Interviewer: The site is a patch of helices and loops where arginines and acidic residues sit beside small hydrophobic surfaces, so a binder must satisfy charge and shape together. The target is a Mor transcription activator domain-containing protein from Alphaproteobacteria, possibly just one domain of it, and the binder is a nanobody, numbered sequentially along its chain.

Target: MTLPRPIGAIARFAQIIGPEAAFRLAEAHGGTRVYVPHKAAGSDLAKIIGDDAAALMTTEWQGVQVKIPVAREWRCVTYRSRGDTYDDIALRLGCDISTVHKILRAQQMTHVQLDFFPADLRP

Starting nanobody: QVQLVESGGALVQPGGSLRLSCAASGFTISFALVRWYRQAPGKEREWVAGMFVFKGRTSYEDSVKGRFTISRDDARNTVYLQMNSLKPEDTAVYYCNVSDLRNYWGQGTQVTVSS

Folding the sequences together gives this model.
């Protein structure tokens, strides 16, 4: 199970640095500004998204503070597709479970798709 | 090669304390949701506690709140469950689950609370 197609402002980041790196960036820094260093290697940014993705960010935005999208909708759908419960998603996002319900309902109605079988986690 | 190992289970008297460890190798747990489950003989497995490791956010099942605490050691790629004020009803095999791109389960560690 790979990442769903990015939605919203995070999609540009995913196009530039790859979807996996963009997802990590949103998990780490969503809703904040990140200084993009002139040198990617050994940077705090590289520790989060990897050397290759960090280098791509420096090519695009070196020396600039960049606002990182929260990407709440994309993250919510992604966590759900991995089989997380609504409570798990709320814990990952740091929001009320009611917010998770609203997002998942809106995204399912927007896409007009069949219910996924949520994977229950079992030993 | 990916491995997830629980340790720290033991026999302890009521009111005692134990610290369980969930150590991961072959992958980083930095962006994972780490969950603790337990299963007593003849009962269904139940969720106990969880942590989104990167942000340190935690959640606990009501019966363990105030007694159990999840913590992490990023350098050791390990999550702990500190269990205080243990009761006989806490007796179970405790399982660590790590959820990121994939789900990994440990083998379990036995906790027995008995006089």
């Amino acid at each position: 199970m790979t990442l769903p197609r990015p939605i919203g402002a995070i999609a540009r980041f995913a196009q530039i640095i790859g979807p996996e790196a963009a997802f990590r960036l949103a998990e780490a820094h969503g809703g904040t500004r990140v200084y993009v260093p002139h040198k990617a290697a050994g940077s705090d940014l590289a520790k989060i998204i990897g050397d290759d993705a960090a280098a791509l960010m420096t090519t695009e935005w070196q020396g600039v503070q960049v606002k990182i999208p929260v990407a709440r909708e994309w993250r919510c759908v992604t966590y759900r597709s991995r089989g997380d419960t609504y409570d798990d998603i709320a814990l990952r996002l740091g929001c009320d479970i009611s917010t998770v319900h609203k997002i998942l309902r809106a995204q399912q109605m927007t896409h007009v798709q069949l219910d996924f079988f949520p994977a229950d986690l079992r030993p | 090669q990916v491995q997830l190992v629980e340790s720290g289970g033991a026999l302890v008297q009521p009111g005692g304390s134990l610290r369980l460890s969930c150590a991961a190798s072959g992958f980083t747990i930095s962006f994972a949701l780490v969950r603790w489950y337990r299963q007593a003989p003849g009962k269904e497995r139940e969720w106990v506690a969880g942590m989104f490791v990167f942000k340190g956010r935690t959640s606990y099942e009501d019966s363990v709140k105030g007694r159990f605490t999840i913590s992490r050691d990023d350098a050791r790629n390990t999550v702990y469950l500190q269990m205080n004020s243990l009761k006989p009803e806490d007796t179970a095999v405790y399982y660590c689950n790590v959820s990121d791109l994939r789900n990994y389960w440990g083998q379990g560690t036995q906790v027995t609370v008995s006089s």

How do they meet?

Designer: Every structure and outcome here is computed, and none rests on a binding measurement. The nanobody's F31 and F54 rest on the target helix around A28, while its L33, F52 and R57 gather around target L91 and R92. Binder R35 forms a salt bridge with target D88, and binder D100 with target R24 and R82. Each variant is compared with the template, the best design so far.

Interviewer: What does S99→K do in CDR3?

Designer: It is predicted to strengthen binding, and joins the template. Serine hydrogen-bonds to target R92. Lysine keeps the backbone bond to R92, lies along target R82, hydrogen-bonds to that residue's backbone, and forms salt bridges with target D84 and D115. Its length and charge seem to suit this acidic spot. Binder framework residues R45, Y95 and W105 also gain contact with target F117.

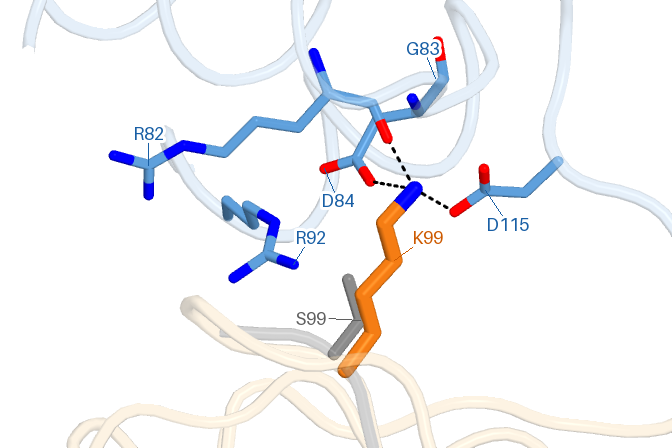
S99→K with target R82, D84, R92 and D115, showing the old side chain in gray, the new in orange and target residues in blue. Each close-up shows one of several predicted models, with close polar atoms joined by dashes; the text follows the consensus of the predictions, so the two can differ.

Interviewer: And S30→F in CDR1?

Designer: It underperforms badly in silico. The serine has no steady target contact, and with phenylalanine the nanobody cannot be placed reliably. The contacts don't explain why.

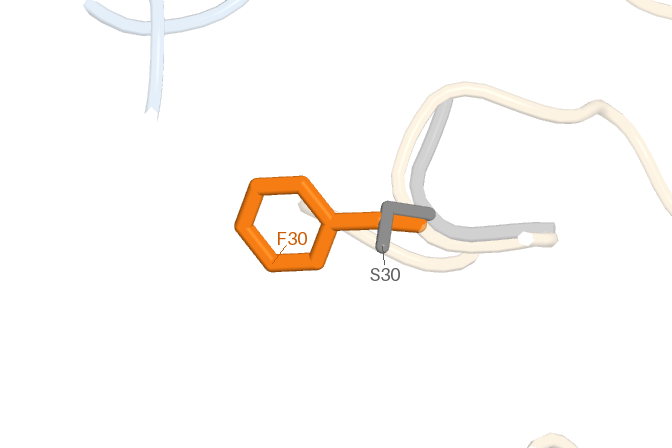
S30→F, with no target residue close enough to draw.

Interviewer: What about K55→R in CDR2?

Designer: That is predicted to weaken binding sharply. Lysine hydrogen-bonds to the backbone of target A28, whereas arginine only grazes E27 through G30. The charge is unchanged, so the shape of the tip probably matters.

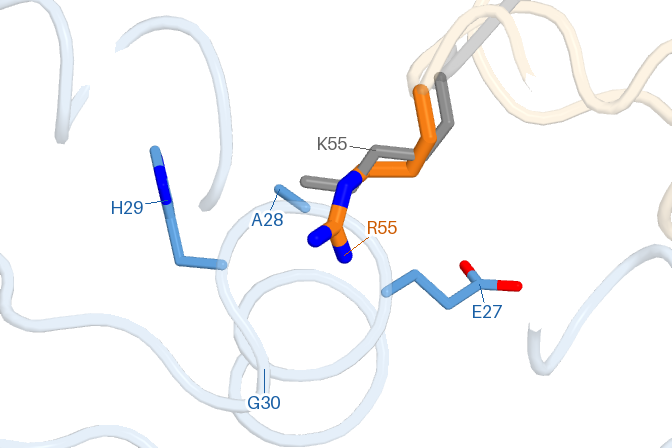
K55→R beside target E27, A28, H29 and G30.

Interviewer: How does L33→I fare in CDR1?

Designer: It underperforms by a wide margin in silico. Leucine nestles against target D88, L91 and R92, but the isoleucine variant has no dependable binding mode. Branching nearer the backbone may fit less well.

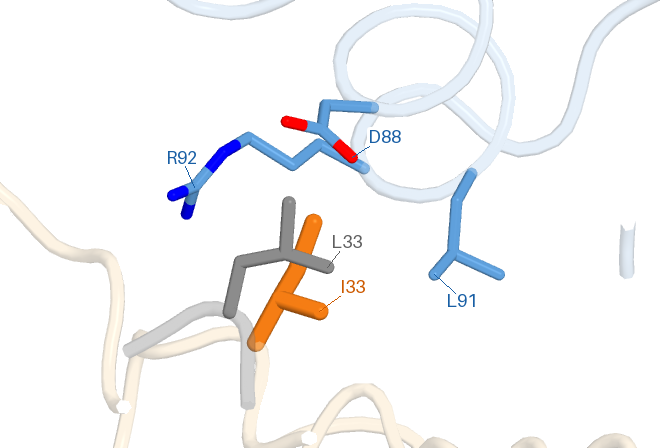
L33→I with target D88, L91 and R92.

Interviewer: And L33→Q?

Designer: Glutamine is also predicted to weaken binding greatly, with the placement left uncertain. A polar amide may be a poor substitute for leucine against target L91 and the hydrocarbon stem of R92.

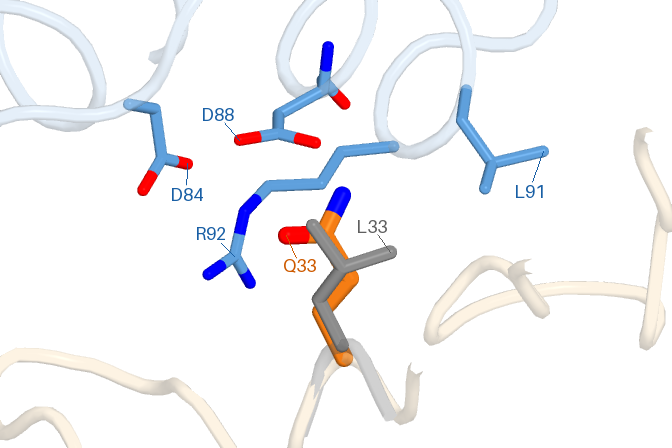
L33→Q laid onto the template's pose, near target D84, D88, L91 and R92.

Interviewer: What happens with L33→I/K55→R?

Designer: The pair falls far short of the template in silico. No reliable complex emerges, which is consistent with the cost of each mutation alone.

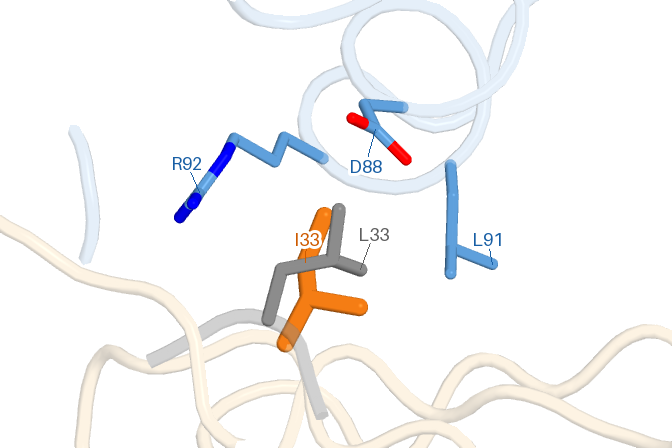
L33→I with target D88, L91 and R92.

Interviewer: What about R57→K in CDR2?

Designer: It is predicted to weaken binding severely. Arginine hydrogen-bonds to the backbones of target L91 and R92 and lies against L91 and G94. With lysine, the docking becomes uncertain. Arginine's broad guanidinium group can bridge neighbouring carbonyls, which charge alone may not replace.

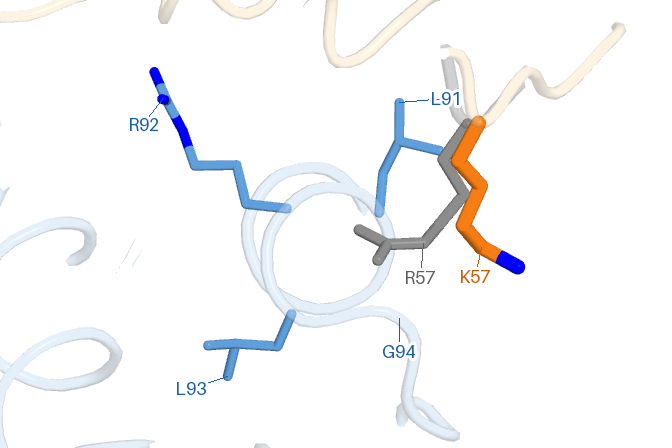
R57→K beside target L91, R92, L93 and G94.

Interviewer: And K55→M?

Designer: Methionine underperforms heavily in silico. It has a similar length to lysine but cannot donate the hydrogen bond to target A28, and merely brushes E27. The framework contacts with target F117 disappear too. Taken with the arginine result, this suggests a preference for lysine's amine.

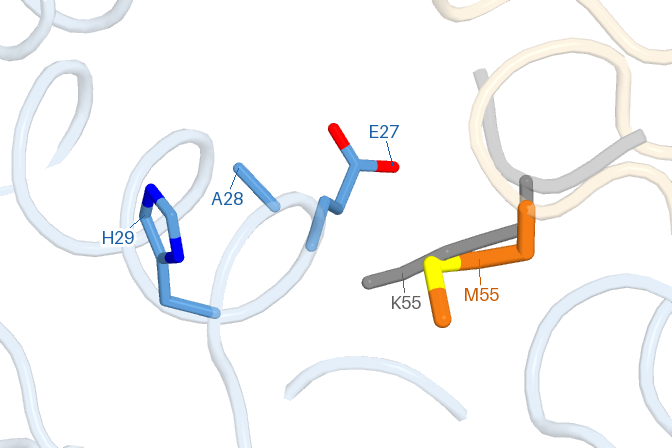
K55→M near target E27, A28 and H29.

Interviewer: How about S30→F/K55→R?

Designer: Together they are predicted to weaken binding greatly. Both are costly separately, and the combination yields no trustworthy arrangement in which to read contacts.

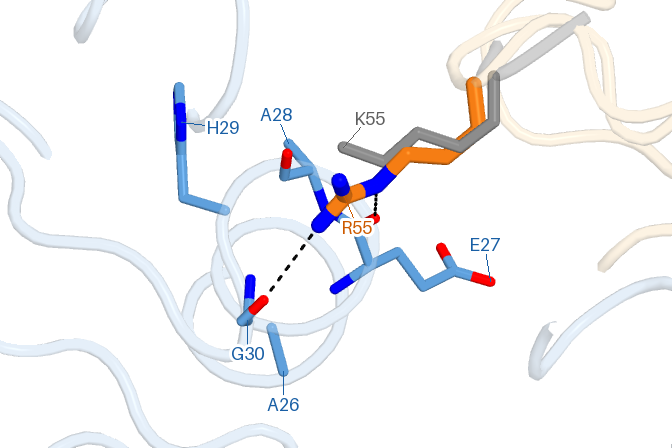
K55→R beside target A26 through G30.

Interviewer: And L33→I/R57→T?

Designer: This variant underperforms markedly in silico, and its position on the target is unresolved. Both original side chains touch target L91 and R92. Isoleucine is costly by itself, so threonine's share is unknown.

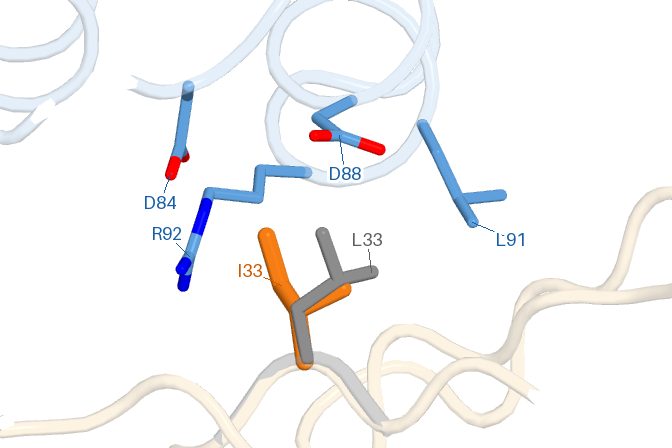
L33→I laid onto the template's pose, near target D84, D88, L91 and R92.

Interviewer: What comes of L33→I/F54→A?

Designer: It is predicted to weaken binding substantially. Here isoleucine keeps leucine's partners, target D88, L91 and R92, but the nanobody shifts. F54 covers target A28 and I48, while alanine only skims E27. Binder F31 gains a backbone hydrogen bond to target R92, and K99 a salt bridge to target D88. Meanwhile binder S59 leaves target L91, and R45 and Y95 leave target F117. New contacts need not mean a better fit, and the cost of alanine alone is unknown.

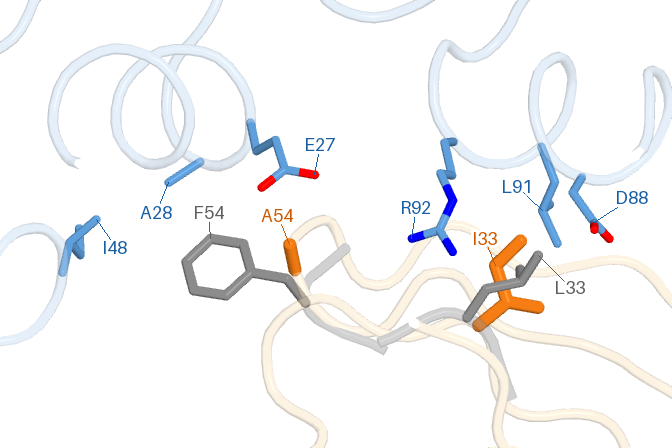
L33→I/F54→A with target E27, A28, I48, D88, L91 and R92.

Interviewer: What about T58→S/S59→G in CDR2?

Designer: In silico it underperforms by a long way, with no settled placement. In the template, T58 just reaches target L91 and S59 rests against it. Glycine removes a side chain and may loosen the strand, but this variant cannot separate the mutations.

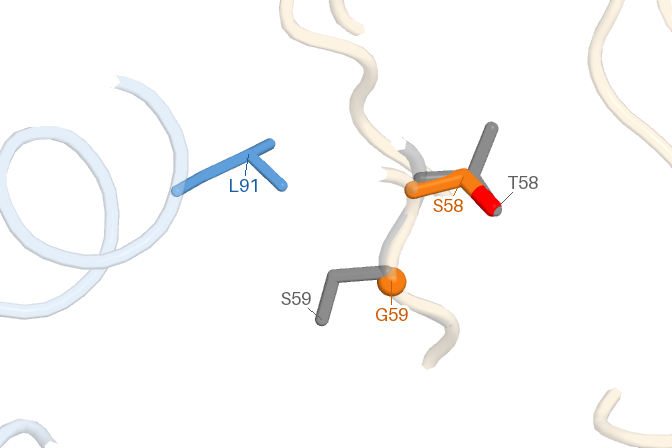
T58→S/S59→G laid onto the template's pose, beside target L91.

Interviewer: And F31→W in CDR1?

Designer: Tryptophan is predicted to weaken binding considerably. It keeps phenylalanine's contacts with target R24, E27 and A28 and adds I48, but the nanobody moves. The larger ring may be accommodated at the expense of the overall fit.

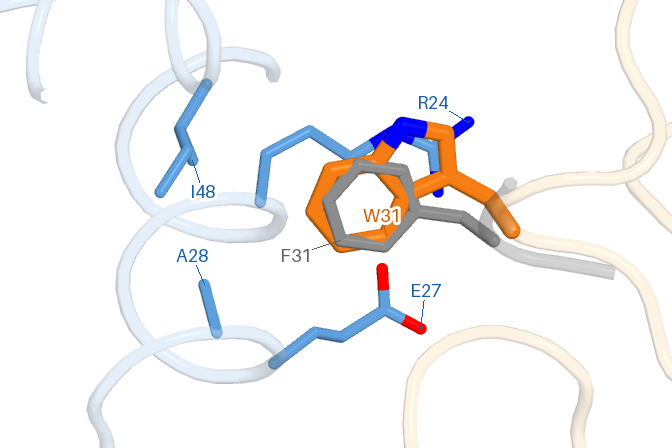
F31→W with target R24, E27, A28 and I48.

Interviewer: How does F52→D/K99→E do?

Designer: It underperforms drastically in silico and gives no credible docked structure. Aspartate removes the ring lying against target R92, and glutamate would bring negative charge toward target D84 and D115. Either could be responsible.

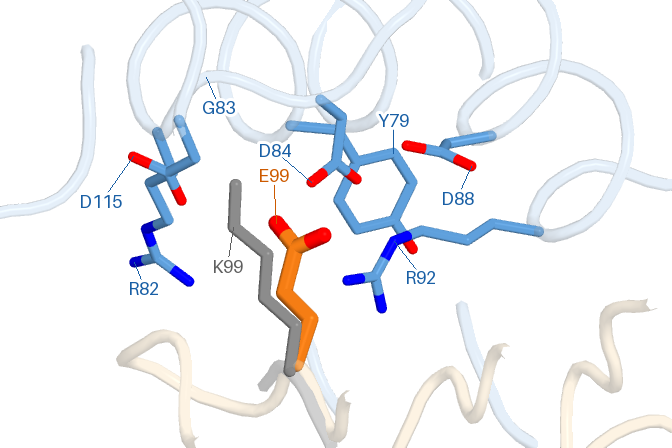
K99→E laid onto the template's pose, near target R82, D84, D88, R92 and D115.

Interviewer: And K55→R/R57→T?

Designer: Binding is predicted to weaken sharply, and the geometry is uncertain. This replaces the side chains that hydrogen-bond to the target backbone at A28, L91 and R92, though K55→R could account for a large loss unaided.

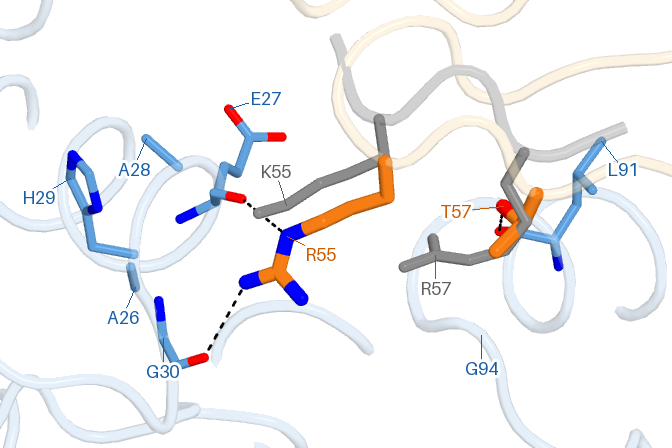
K55→R/R57→T with target A26 through G30, L91 and G94.

Interviewer: What about R57→S?

Designer: Serine strongly underperforms in silico, again without a reliable placement. It is probably too short to reach the backbone of target L91 and R92. Since lysine also does poorly, both arginine's reach and its hydrogen-bonding geometry appear to count.

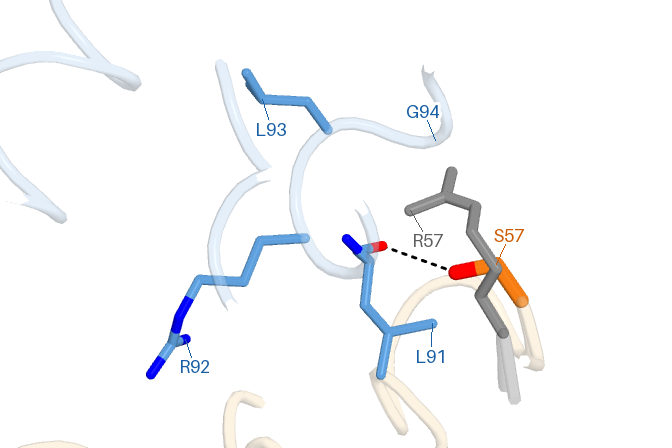
R57→S beside target L91, R92, L93 and G94.

Interviewer: And F31→Y/L33→K?

Designer: That combination is predicted to weaken binding greatly, leaving the complex ill-defined. Tyrosine adds a hydroxyl to the ring facing target A28, and lysine puts a charge where leucine meets target L91 and R92. Their separate effects are unknown.

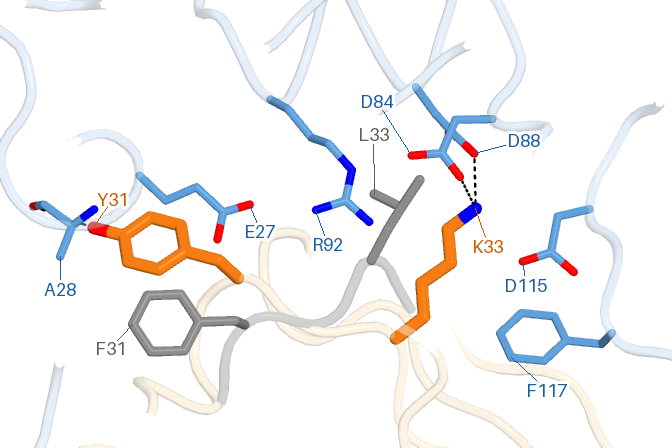
F31→Y/L33→K near target E27, A28, D84, D88 and R92.

Interviewer: What does T58→S/L101→F do?

Designer: It outperforms the template in silico, and both mutations are kept. Serine 58 grazes target L91 just as threonine does. In CDR3, leucine 101 touches only target M1, while phenylalanine also reaches L3, R24 and R82. A flat ring suits hydrophobic side chains and arginines alike, so it is the likelier contributor, though neither mutation appears alone.

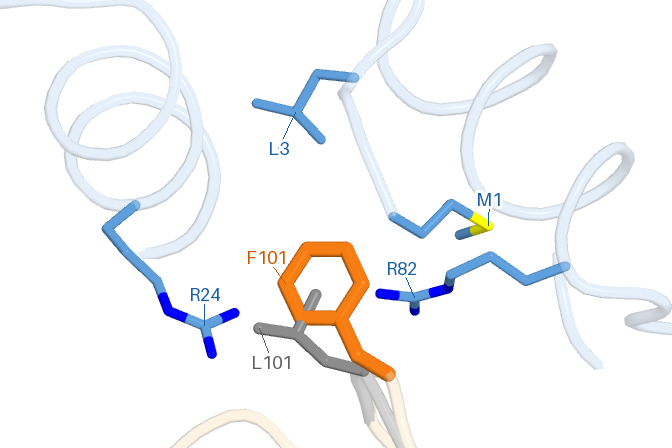
L101→F with target M1, L3, R24 and R82.

Interviewer: Which design is best overall?

Designer: The one carrying T58→S/S99→K/L101→F. It far outperforms the starting nanobody in silico, and its interface is predicted with confidence.

Final nanobody: QVQLVESGGALVQPGGSLRLSCAASGFTISFALVRWYRQAPGKEREWVAGMFVFKGRSSYEDSVKGRFTISRDDARNTVYLQMNSLKPEDTAVYYCNVKDFRNYWGQGTQVTVSS

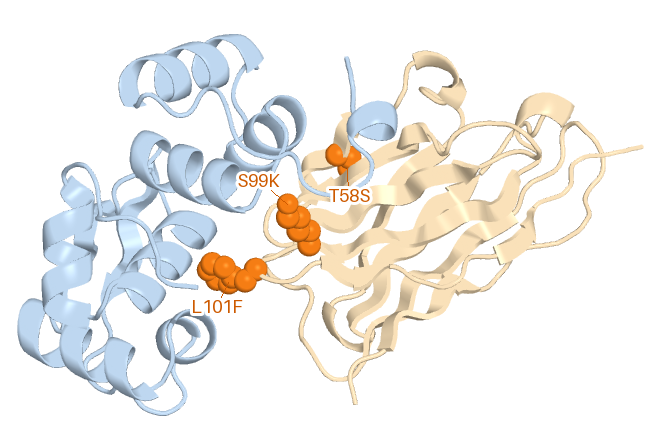
The final complex, with the target pale blue, the binder pale orange and side chains that differ from the start as orange spheres.

Interviewer: So what does this target want from a binder?

Designer: The predictions favor a CDR3 with a long positive side chain, K99, toward target D84 and D115, an acidic D100 toward target R24 and R82, and probably an aromatic ring at 101 beside target M1 and L3. They favor lysine at binder position 55 and arginine at 57 for hydrogen bonds to the target backbone. For close fit, they favor binder L33 against target L91 and R92, and F31 against the helix at A28.

The modelled interface also retains binder F52 on target R92, F54 on target A28, R35 paired with target D88, and R45 and W105 on target F117, although no variant changes these singly.

The predictions argue against more bulk at binder positions 30 and 31, isoleucine or a polar side chain at 33 and, less certainly, an acid at 99. Even conservative swaps at 33, 55 and 57 are costly, so matching charge or hydrophobicity is unlikely to be enough without matching shape.